Engineer: The target is a DUF4279 domain-containing protein: MDTNEEIVSSVTLIILGNDLEPSTVSELLDLKPSRSWKRGEEKPLARSTFYDWGGWKRLSPDTNDSVEEKIRFWIGVLEGKEKAFEKIKDNGWRASLDVFYAFTECSTFSVSNDLSKKIGELNLELDFTLHSEERGANQSLQTTSASRRV

The starting nanobody, numbered sequentially, is: QVQLVESGGGLVQPGGSLRLSCAASGSDFSLNDQGWYRQAPGKQRELVAHIFYNGATNYADSVKGRFTISRDNAKNTVYLQMNSLKPEDTAVYYCNESEPPTNDFGGRLPKADQSWGQGTQVTVSS

Analyst: All structures and outcomes here come from prediction rather than measurement.

Engineer: What does N103→F in the binder's CDR3 do?

Analyst: It is predicted to boost binding and becomes the reference, the design that later variants build on and are compared with. Phenylalanine gives up asparagine's hydrogen bond to target D127 but still rests against that strand residue. The pose shifts, and binder N54 gains a hydrogen bond to the backbone of target S9. The benefit may come from a longer side chain or from the repositioning.

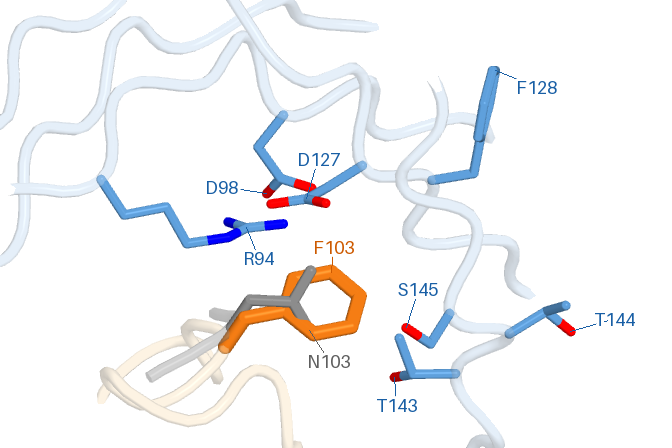
N103→F near target D127, F128 and S145, with the old side chain gray, the new one orange and target residues blue. The close-ups each come from a single predicted structure, whose polar contacts are dashed; the text follows the consensus of the predictions, so the two can differ.

Engineer: And N54→V in CDR2?

Analyst: Predicted affinity increases, so this replacement is carried forward too. Valine loses the bond to target S9, keeps I7 and F100, and adds V8 and S10. A branched nonpolar group plausibly suits this largely hydrophobic patch. Binder F52 also reaches target A102, while binder A56 meets target V8 and forms a backbone hydrogen bond with I7.

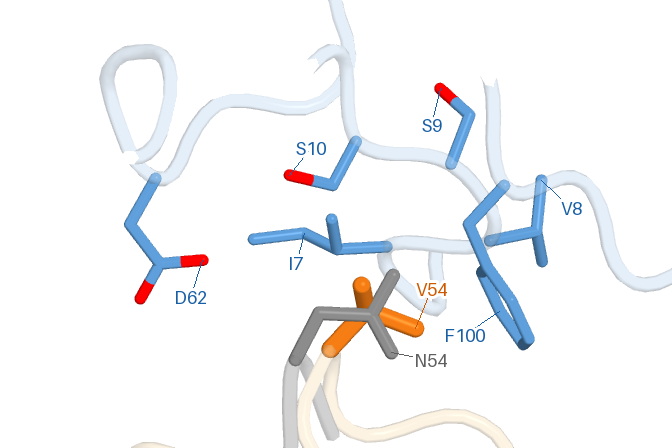
N54→V among target I7, V8, S9, S10 and F100.

Engineer: How does T57→N + E97→D fare?

Analyst: The pair is computed to be unfavorable. CDR2 position 57 keeps its backbone hydrogen bond to target E6, but in CDR3 the shorter aspartate hardly reaches target L45, which glutamate lies against. That may be the cost, though the replacements aren't separated.

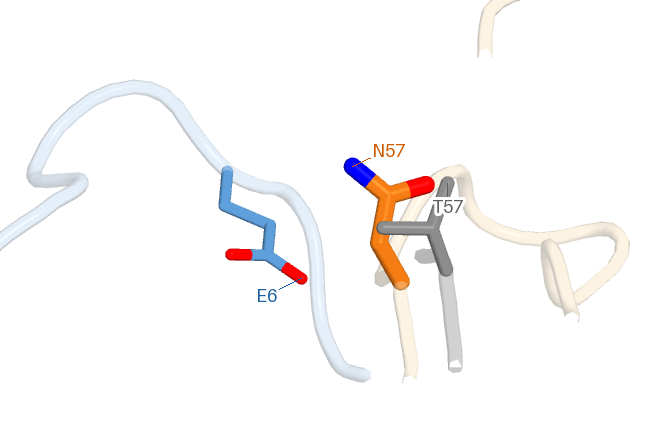
T57→N beside target E6.

Engineer: What about S27→K + D104→W?

Analyst: This variant is predicted to diminish binding. CDR1 position 27 loses a glancing contact with target L45. In CDR3, aspartate sits against target W53, whereas tryptophan finds no lasting partner, and binder F105 slips off target G17 and N18. The bulky ring may disturb the loop, but lysine could contribute.

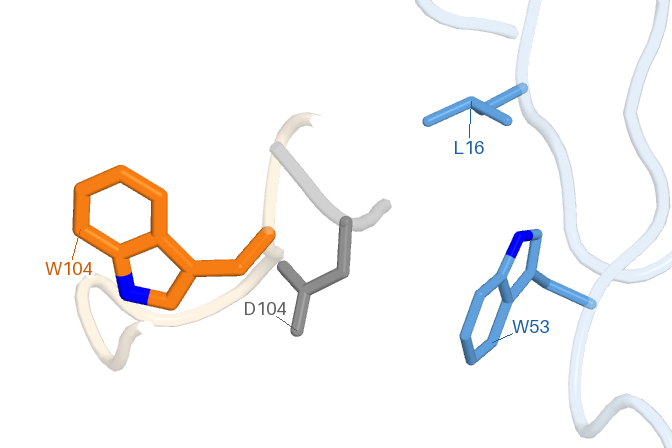
D104→W with target L16 and W53.

Engineer: Does L31→F in CDR1 change anything?

Analyst: Predicted affinity is about level, so the reference keeps leucine. Either side chain covers target S34, R35 and L59. Elsewhere, binder P101 gains target T129, while binder V2 and V54 lose target P44 and S10, respectively. The ring appears to offer no net advantage.

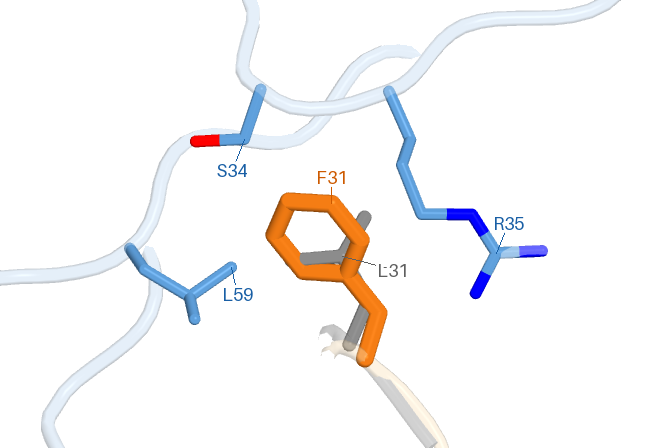
L31→F against target S34, R35 and L59.

Engineer: What happens with A56→G + T102→S?

Analyst: Predicted affinity decreases. Glycine loses the backbone bond to target I7 and most of the contact with V8. The binder also loses V54's contact with target I7, T57's bond to target E6 and K64's salt bridge to target E133. CDR3 position 102 skims target I14 and D98 either way. A more flexible CDR2 is a plausible cause, although glycine isn't tested alone.

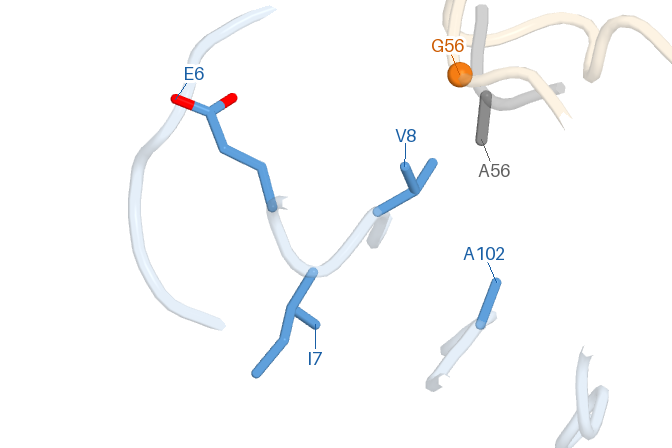
A56→G near target E6, I7 and V8.

Engineer: And P101→D + Q114→L, both in CDR3?

Analyst: Together they are computed to be unfavorable. Position 101 still only grazes target D98 and T129, now also H131, and position 114 stays at the fringe of target L45. Binder V2 loses target P44. These small changes explain little, though losing proline's rigidity or placing an acid near target D98 might matter.

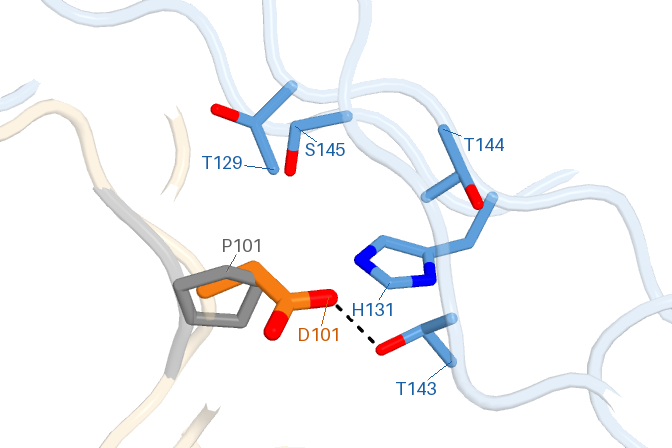
P101→D near target T129, H131 and T143.

Engineer: What does A56→N do on its own?

Analyst: It is predicted to diminish binding. Asparagine retains target V8 but loses the backbone bond to I7. Binder F52 leaves target A102, and the salt bridge from binder K64 to target E133 breaks. Since the glycine variant loses the same backbone bond, alanine may best position this stretch of CDR2.

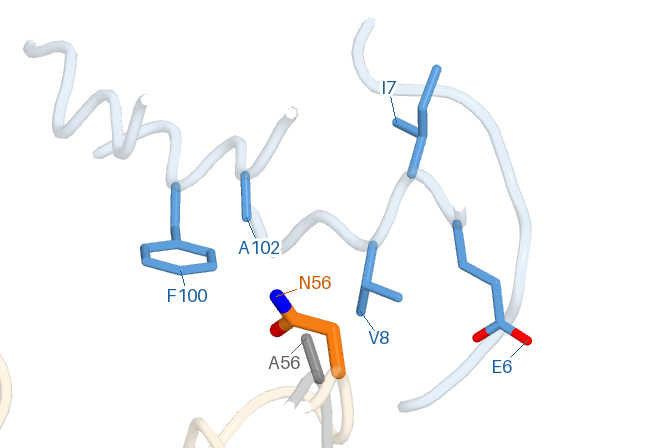
A56→N beside target I7, V8 and A102.

Engineer: How about D28→Q + E97→P?

Analyst: Predicted affinity decreases sharply. In the reference, CDR1's D28 forms a salt bridge with target R35, and binder E97 lies against target L45. The variant cannot be placed reliably, so its contacts are unknown. Glutamine removes a charge and proline constrains the backbone, and either could be damaging.

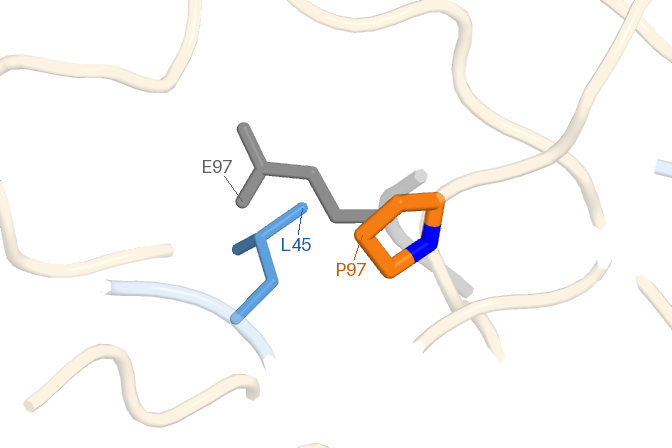
E97→P near target L45, with the variant overlaid on the reference pose.

Engineer: What comes of Q114→E?

Analyst: It is computed to be roughly neutral and isn't kept. The pose moves, but both side chains merely brush target L45, suggesting that this peripheral position gains little from a charge.

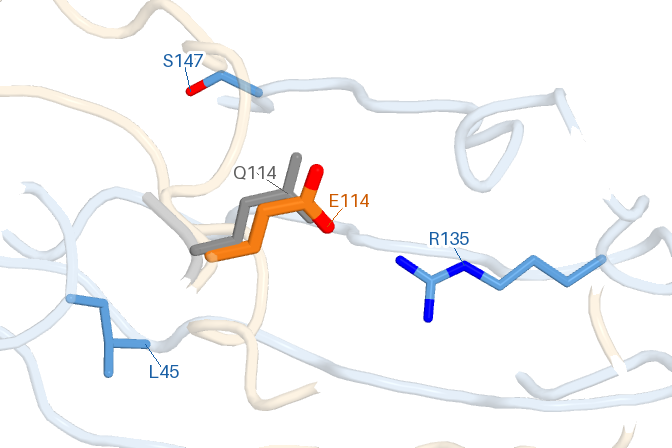
Q114→E with target L45, R135 and S147.

Engineer: And F52→Y in CDR2?

Analyst: Predicted binding hardly changes, and phenylalanine stays. Both rings lie against target F100, A102 and H131, so the hydroxyl seems tolerated without adding anything.

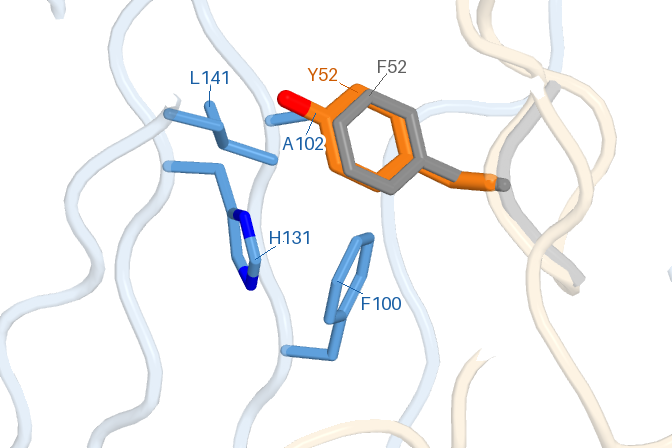
F52→Y against target F100, A102, H131 and L141.

Engineer: How does T57→I + F105→L compare?

Analyst: Predicted affinity holds about steady, leaving the reference in place. Position 57 loses its backbone bond to target E6, and binder K64 its salt bridge to target E133. In CDR3, leucine keeps target L16, G17 and W53 but drops N18 and R94. Those lost contacts may be dispensable, or the replacements may offset each other.

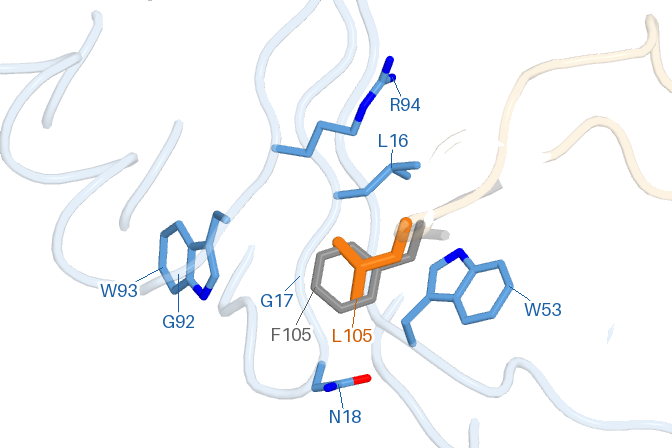
F105→L among target L16, G17, N18, W53 and R94.

Engineer: What about F103→Q?

Analyst: The computed effect is about neutral, so F103 remains. Glutamine leans on target D127 as phenylalanine does. The earlier gain over asparagine therefore probably doesn't require an aromatic ring, and greater reach would fit both results.

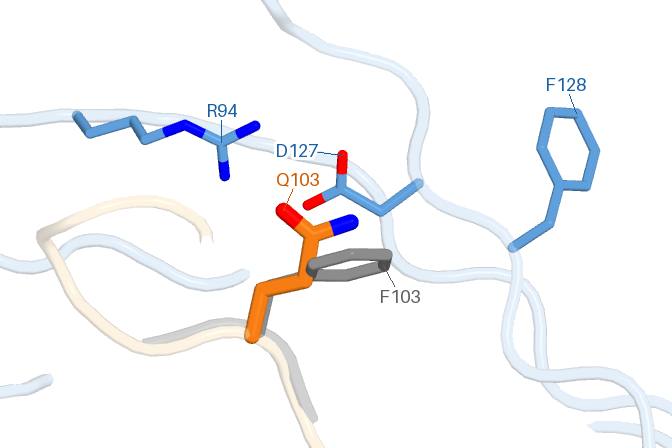
F103→Q beside target R94, D127 and F128.

Engineer: What follows from D28→T + Y53→D?

Analyst: The pair is predicted to diminish binding greatly. Threonine loses the salt bridge to target R35 and scarcely reaches it. In CDR2, tyrosine covers target S10, L59 and F100, while aspartate leaves them for a salt bridge with target R149. As the pose moves, binder E99 pairs with target R35, but binder V2, F52 and V54 lose target P44, A102 and I7, respectively. The new charge pairs apparently cannot make up for the losses. Both variants lacking D28 fare very poorly, though each carries a second replacement that could be responsible.

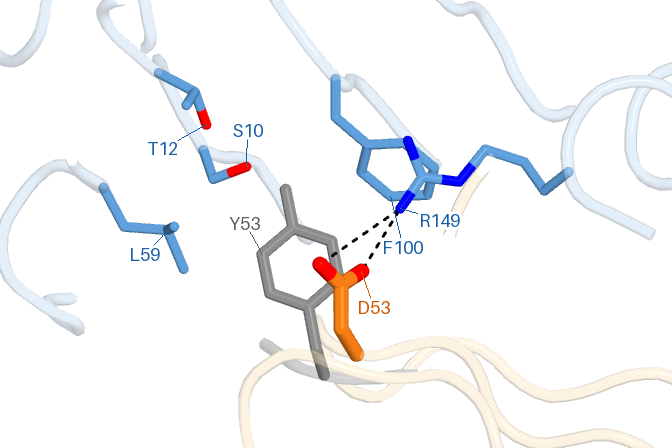
Y53→D with target S10, L59, F100 and R149.

Engineer: And F105→L + G106→Y in CDR3?

Analyst: This variant is computed to be favorable and becomes the reference. Leucine holds target L16, G17 and W53, trading N18 and R94 for W93. Tyrosine settles against target W53, whereas glycine has no stable contact. Binder F103 adds target S145 and A146, while binder V2 stops resting against target P44. The new aromatic contact is an appealing explanation, given leucine's neutral showing alongside T57→I, but neither replacement is isolated.

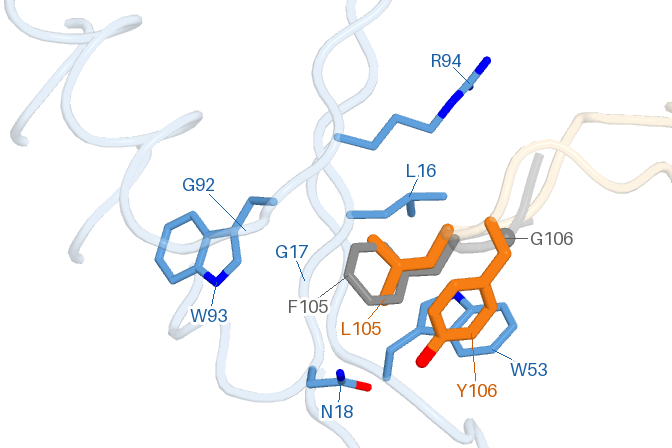
F105→L + G106→Y near target L16, G17, W53 and W93.

Engineer: What does D104→V do?

Analyst: Predicted affinity decreases steeply, so aspartate stays. Both side chains lie against target W53. Binder V54, F103 and D113 gain contacts with target S9, R94 and K43, respectively. However, binder V2 loses a backbone hydrogen bond to target P44, and binder E99 and F103 come away from target L45 and S145. This exchange doesn't clearly explain so large a drop. Since the tryptophan variant also suffers, aspartate may help shape the loop.

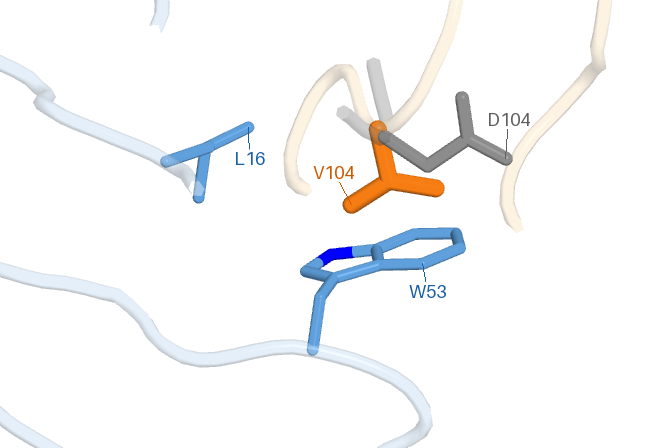
D104→V beside target L16 and W53.

Engineer: Which design is best overall?

Analyst: The one carrying N54→V + N103→F + F105→L + G106→Y, which is predicted to bind far better than the start. Its sequence is: QVQLVESGGGLVQPGGSLRLSCAASGSDFSLNDQGWYRQAPGKQRELVAHIFYVGATNYADSVKGRFTISRDNAKNTVYLQMNSLKPEDTAVYYCNESEPPTFDLYGRLPKADQSWGQGTQVTVSS

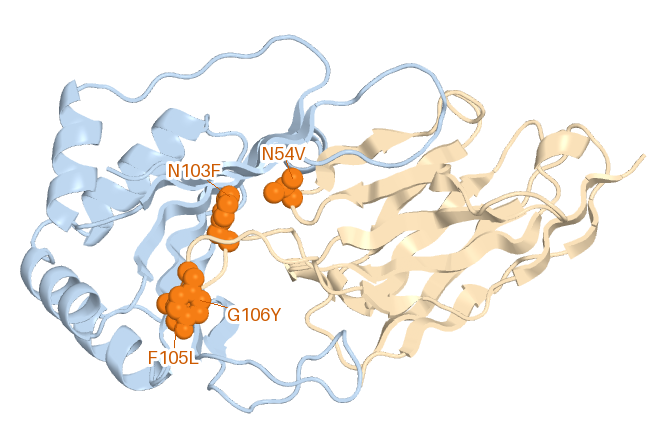
The whole final complex, with the target pale blue, the binder pale orange and the side chains that differ from the start as orange spheres.

Engineer: What does this target want from a binder?

Analyst: The predictions favor nonpolar cover around target F100, supplied by aromatics at binder positions 52 and 53, valine at 54 and alanine at 56 beside target V8. In CDR3, they favor a side chain longer than asparagine at 103 against target D127, with D104, L105 and Y106 gathered around target W53. They also support keeping binder D28 paired with target R35, leucine or phenylalanine at 31, and E97 against target L45, although the evidence for positions 28, 53, 97, 105 and 106 comes only from paired replacements.

The clearest things to avoid are valine at 104 and asparagine at 56. With less certainty, the predictions also argue against tryptophan at 104, glycine at 56, aspartate at 53 or 101, aspartate or proline at 97, and removing the acid at 28.